Side-chain changes in a minibinder against the rhodanese domain of tRNA 2-selenouridine synthase

A loop tryptophan, just ahead of an alanine-rich stretch of helix, was the most distinctive residue of this site on the rhodanese domain of tRNA 2-selenouridine synthase from Cupriavidus pinatubonensis. All structures and effects on binding described here were computed, not measured in a laboratory.

Target sequence: FLSGTPMMDVRAPLEFARGAFPGTVNLPLMDDEERHQVGLCYAEKGQHAAIELGHRLVWGALKATRIAQWADFARAHPDGYLYCFRGGLRSQIVQQWLRDEAGIDYPRVTGGYKAMRGFLIDVIE

Starting binder: QSHYERVMSRLIAELVALWFSGKLNASAVKGLLRKARRELKDPEEFRKVGENIYRAFVEAKLRRGSISEEAKREVRAEIERLANQ

Here is the predicted structure of the unmutated complex.
């Protein structure tokens, strides 16, 4: 990834505030409270339960509005990418919803923010 | 497909259209809430939908600028007024 490449960061706002690449816009799948609750669920009950909780939290008008914002970004930046932190699940869900609900195929960064940050650190050295 | 789901789909489409056209404001959202109340007779079901619409409204406005505390109060008050009818 290069400086000036348009990207949407779908991590929670606190994660974005810790560091993001230049030109990135934070369009979260989950806000900080939702992310916290899903994280607790993952730790206690595993991934399937966490995914189910995420769908219960992000639903209805809220879900549709977030999808519309992602679609607006994607249409404005056809050469852009979306990403989350590491495992890619949040970026996979956003990518799937863009495809299923907005008819947009939009690429994601495999390995997310962690992989991109690691690459830049290696290059700088 | 349930009546609830059809009502939600219609209301969501209206909200998104208002957002894209730059016409999303407290007055428009209160109109959507009144439509929702006519379709959703159960106050608990209405409150759930109303809160979801409220959160969507606030989030959408903050994406494109700001939202006044007055606008937030107007929408929340309308939810409570309609739920108590």
């Amino acid at each position: 990834f290069l400086s000036g490449t348009p990207m949407m960061d779908v991590r929670a706002p606190l994660e974005f505030a810790r560091g993001a690449f230049p030109g990135t816009v934070n369009l979260p799948l989950m806000d900080d409270e939702e992310r916290h609750q899903v994280g607790l669920c993952y730790a206690e009950k595993g991934q399937h339960a966490a995914i189910e909780l995420g769908h219960r939290l992000v639903w209805g008008a809220l879900k549709a509005t977030r999808i519309a914002q992602w679609a607006d970004f994607a249409r404005a930046h056809p050469d852009g990418y979306l990403y989350c932190f590491r495992g890619g699940l949040r970026s996979q869900i956003v990518q799937q919803w863009l495809r299923d609900e907005a008819g947009i195929d939009y690429p994601r960064v495999t390995g997310g923010y962690k992989a991109m940050r690691g690459f830049l650190i290696d290059v700088i050295e | 497909q349930s009546h609830y789901e059809r009502v939600m789909s219609r209301l969501i489409a209206e909200l998104v259209a208002l957002w894209f056209s730059g016409k999303l404001n407290a007055s428009a959202v209160k109109g959507l809430l009144r439509k929702a109340r006519r379709e959703l007779k159960d106050p608990e079901e209405f409150r759930k939908v109303g809160e979801n619409i409220y959160r969507a409204f606030v989030e959408a406005k903050l994406r494109r600028g700001s939202i006044s505390e007055e606008a937030k109060r107007e929408v929340r008050a309308e939810i409570e007024r309609l739920a108590n009818q």

The 85-residue binder met the target with two helices. From helix 1, I12, V16, W19 and F20 lay along the target between G60 and D72. From helix 3, K48 and N52 met the tryptophan, target W59, while R55 and E59 faced a charged cluster of target D31, E34 and R66. Each mutant was made from the incumbent, the best design so far, and compared with it.

1. R63→L was expected to hurt binding. In binder helix 3, the arginine had hydrogen-bonded to the backbone of target N26 and rested against target L27 and Q69. A leucine side chain cannot donate that bond, which may have contributed, but the mutant could not be placed reliably on the target.

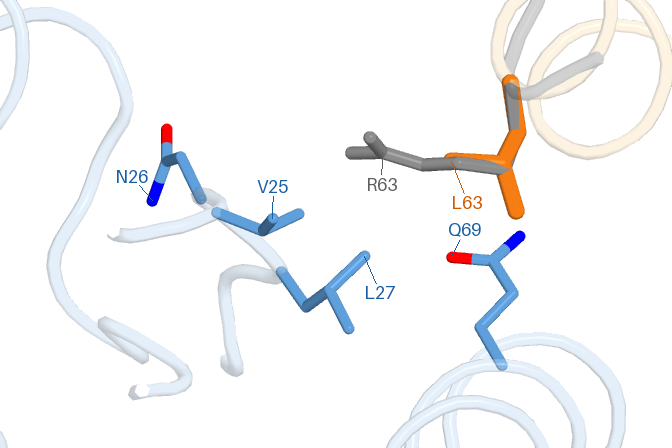
R63→L near target N26, L27 and Q69, with the old side chain in gray, the new one in orange and target residues in blue. In every panel, a dashed line is a polar contact in that particular model; a bond that most other predictions lack is treated as absent in the text.

2. F20→V, in binder helix 1, was also predicted to hurt. The phenyl ring had covered A68 and D72 on the target helix, and the mutant's binding position was uncertain. Valine was probably too short to reach that surface, and its branched shape is a poor fit for helices.

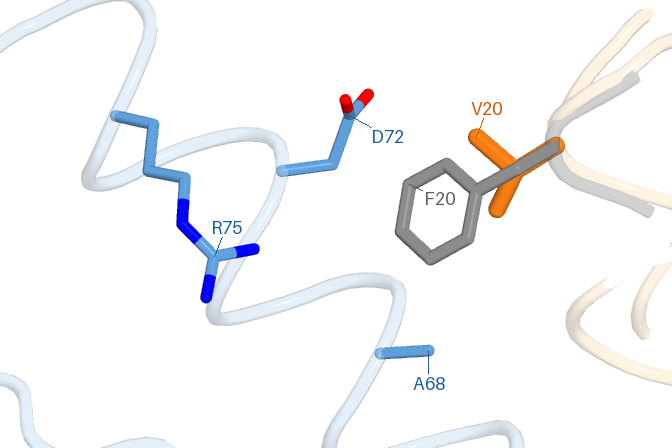
F20→V laid onto the earlier design's pose, beside target A68, D72 and R75.

3. The prediction for R55→Y was that it would hurt. Binder R55 had formed salt bridges with target D31 and E34 and touched target L62, though it sat near the like charge of target R66. No dependable complex emerged with tyrosine, suggesting that the salt bridges were worth more than any relief from repulsion.

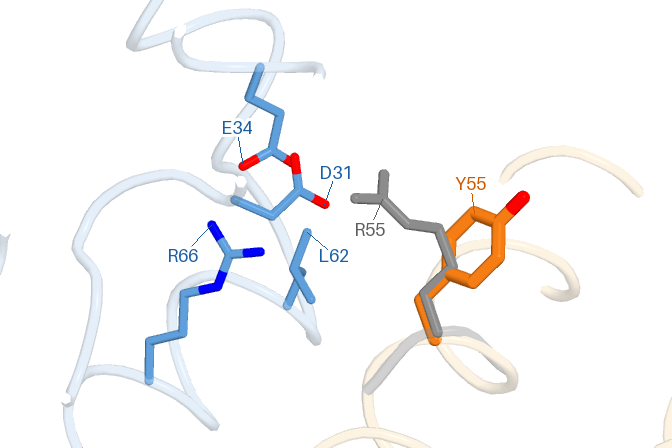
R55→Y overlaid on the earlier pose, among target D31, E34, L62 and R66.

4. Reversing a charge with R63→E was expected to hurt. Glutamate could not replace arginine as a donor to the backbone of target N26, and it offered less surface to target L27 and Q69. Either loss might have mattered, but the modelled complex was too uncertain to tell.

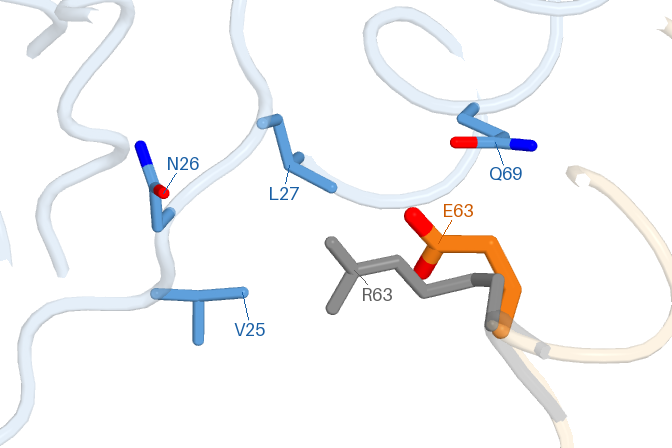
R63→E set on the earlier pose, with target N26, L27 and Q69.

5. R63→F left predicted binding about the same, so the incumbent stayed. The ring kept the contacts with target L27 and Q69 but lost the bond to target N26. Elsewhere, binder E59 gained contact with target L62 and a backbone hydrogen bond to target Q69, binder R64 paired with target D72, and binder V16 left target A64. These gains and losses apparently balanced, so the N26 bond was not indispensable.

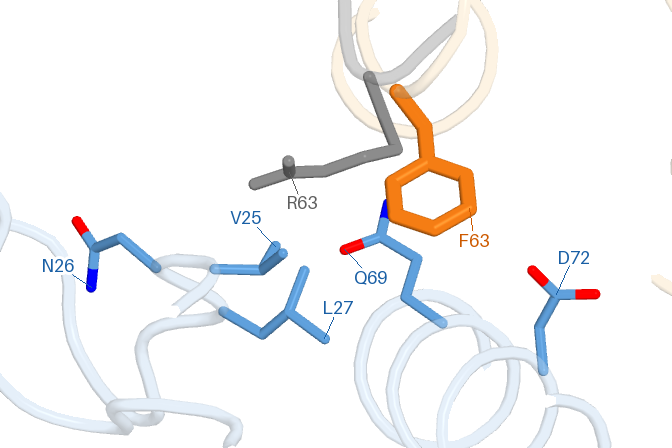
R63→F with target N26, L27, Q69 and D72.

6. With Y4→V, binding was expected to suffer. This tyrosine, early in binder helix 1, had only grazed target W59, yet the mutant had no convincing placement. So faint a contact hardly explained the result, though valine may have removed useful ring surface.

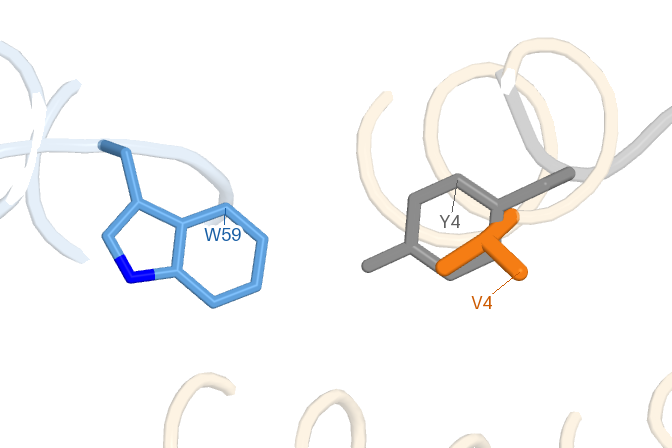
Y4→V superimposed on the earlier pose, next to target W59.

7. R63→M was predicted to hurt, and its arrangement on the target was unresolved. Methionine had neither arginine's polar tip for target N26 nor phenylalanine's flat face for target L27 and Q69, so a long, flexible chain alone seemed insufficient.

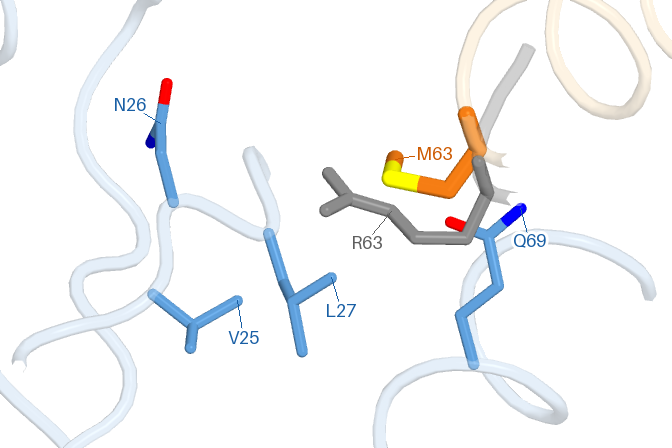
R63→M beside target N26, L27 and Q69.

8. Y4→F was expected to help, and this mutant became the incumbent. Where tyrosine had just brushed target W59, phenylalanine settled against it, while binder V16 lost contact with target A64. Removing the hydroxyl plausibly let the ring sit closer to the indole. Together with the valine result, this pointed to a preference for a nonpolar aromatic side chain.

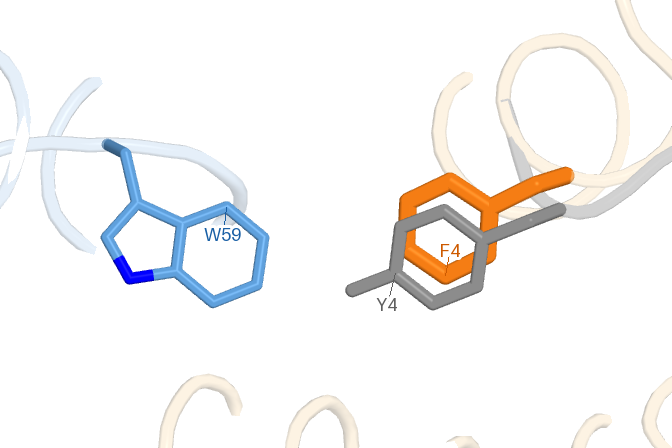
Y4→F next to target W59.

9. A56→N was predicted to hurt badly. The alanine's methyl group, in binder helix 3, had sat directly against target A61. Asparagine gave no trustworthy complex, probably because it put a larger, polar group into a tight nonpolar spot.

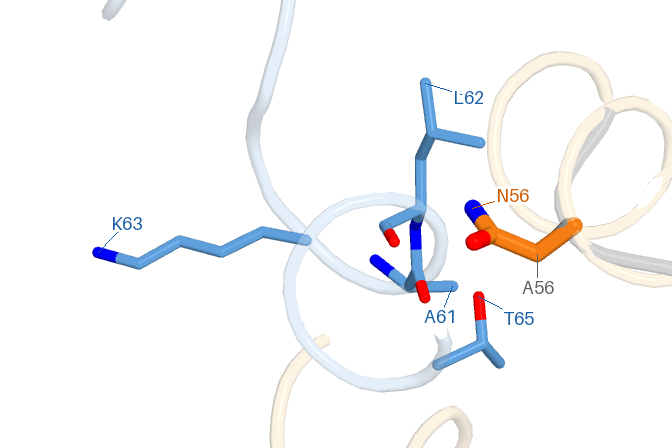
A56→N laid onto the earlier pose, facing target A61, L62 and T65.

10. A large loss of binding was expected from W19→S. The indole in binder helix 1 had spread across target A68 and Q69, and without it the binder had no well-defined position. Serine presumably left that stretch uncovered, since a target alanine offers little surface unless its partner reaches in.

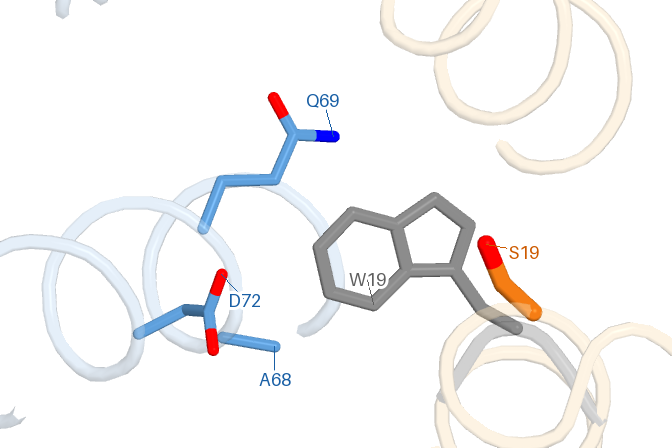
W19→S overlaid on the earlier pose, with target A68, Q69 and D72.

11. A56→I was expected to hurt severely. The close approach to target A61 gave way to an unreliable model, as it had with asparagine. Because polar and hydrophobic replacements both fared so poorly, size was the likelier problem.

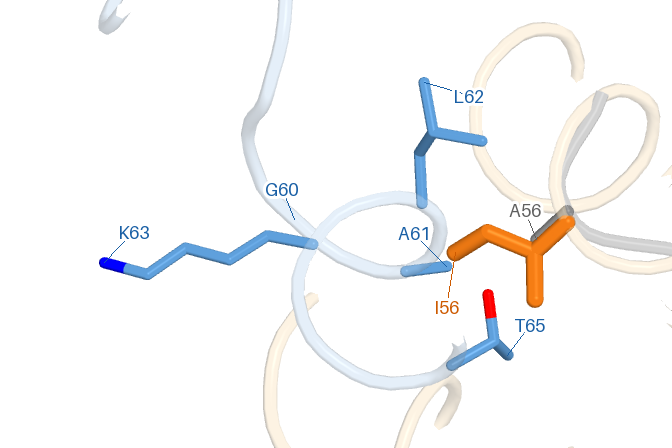
A56→I set on the earlier pose, near target G60, A61, L62 and T65.

12. R63→I hurt predicted binding. In this incumbent, binder R63 touched target L27 and Q69 and hydrogen-bonded to the latter, whereas isoleucine kept only a packing contact with Q69. Binder W19 also traded target Q69 for T65. As with leucine and methionine, an aliphatic side chain seemed unable to make up for the arginine.

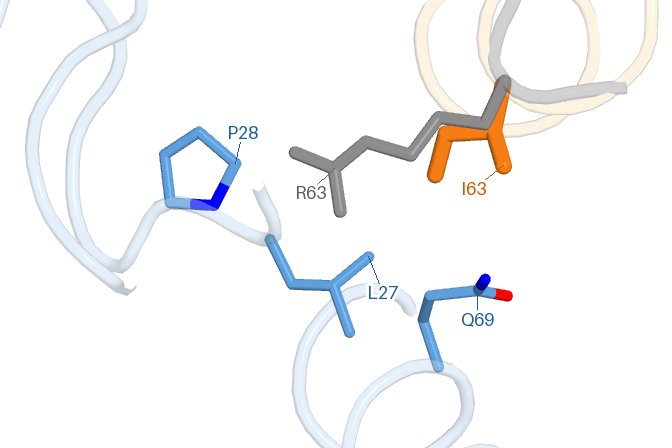
R63→I with target L27, P28 and Q69.

13. A60→L was predicted to help and was carried forward alongside Y4→F. Alanine, in binder helix 3, had scarcely reached target Q69, but leucine lay against both T65 and Q69 of the target. Binder A56 also picked up target L62 and T65. There appeared to be room to fill here, just one helical turn from a position where added bulk had been costly.

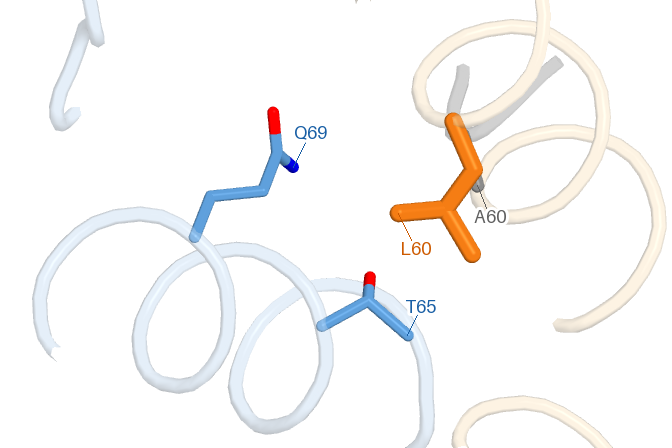
A60→L beside target T65 and Q69.

14. Shortening a side chain with E59→D was expected to hurt greatly. Binder E59 had formed a salt bridge with target R66 while lying near the like charge of target D31. Aspartate kept that bridge, touched target L62 and hydrogen-bonded to target Q69. However, binder R55 lost its bridge to target D31 while gaining a bond to the backbone of target L57, and binder A56 lost target L62. The shorter acid may have reached its partner at its neighbours' expense, though the contacts did not fully explain so large a drop.

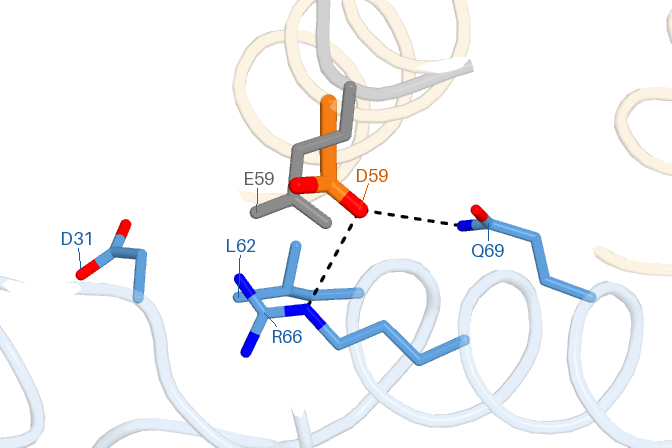
E59→D among target D31, L62, R66 and Q69.

15. For N52→W, the predicted harm was large. The asparagine in binder helix 3 had nestled against target W59, G60 and A61, hydrogen-bonding to the backbone of W59 and A61. The mutant had no credible placement. Tryptophan was probably too big for that turn and could not reproduce the amide's bonding pattern.

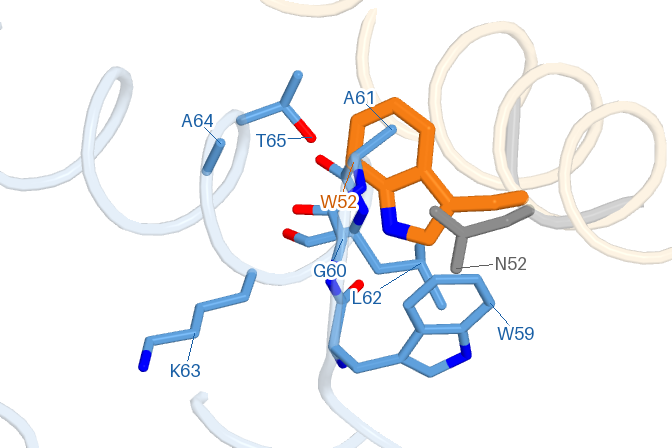
N52→W superimposed on the earlier pose, along target W59 through T65.

16. E59→Q was expected to hurt a great deal. Glutamine kept the length of binder E59 but not the charge that paired with target R66, and the complex became uncertain. Read alongside aspartate, this suggested that both charge and reach mattered, despite the nearby target D31.

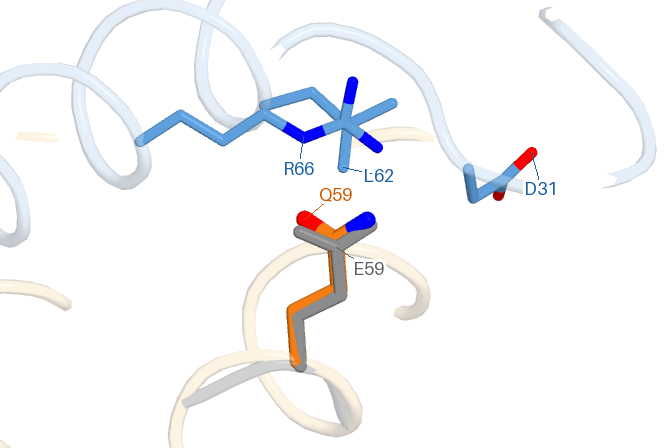
E59→Q laid onto the earlier pose, with target D31, L62 and R66.

17. F20→R was expected to help greatly, and it was kept. In the incumbent, the phenyl ring had simply leaned on target D72, whereas arginine formed a salt bridge with it. Giving that carboxylate a charged partner apparently outweighed the nearness of target R75 and the loss of packing between binder A56 and target T65 and between binder R63 and target Q69.

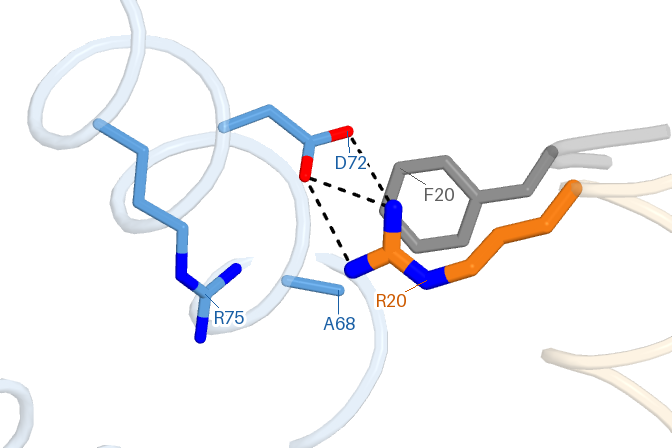
F20→R near target A68, D72 and R75.

The best design overall was Y4→F/F20→R/A60→L. Its interface was modelled with confidence, and its predicted binding was far better than that of the start.

Final binder: QSHFERVMSRLIAELVALWRSGKLNASAVKGLLRKARRELKDPEEFRKVGENIYRAFVELKLRRGSISEEAKREVRAEIERLANQ

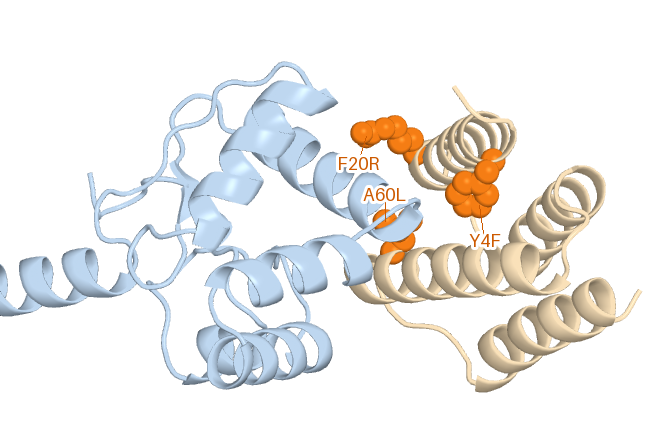
The whole final complex, with the target in pale blue, the binder in pale orange and the side chains that differ from the start as orange spheres.

Around target W59, the predictions favored a nonpolar ring at binder position 4 and a compact amide at 52 to bond with the target backbone. Binder M8, I12 and K48 also lined that region but were never varied. Along the target helix, they favored side chains sized to the gap: alanine at binder position 56, leucine at 60 and a broad tryptophan at 19.

At the charged edges, they favored long side chains of opposite charge, with binder R20 facing target D72, binder R55 facing target D31 and E34, and binder E59 facing target R66. Binder position 63 did about equally well with arginine or phenylalanine, and worse with aliphatic or acidic residues. The changes most worth avoiding, by these predictions, were adding bulk at binder position 52 or 56, shrinking the tryptophan at 19, and shortening or neutralizing the glutamate at 59.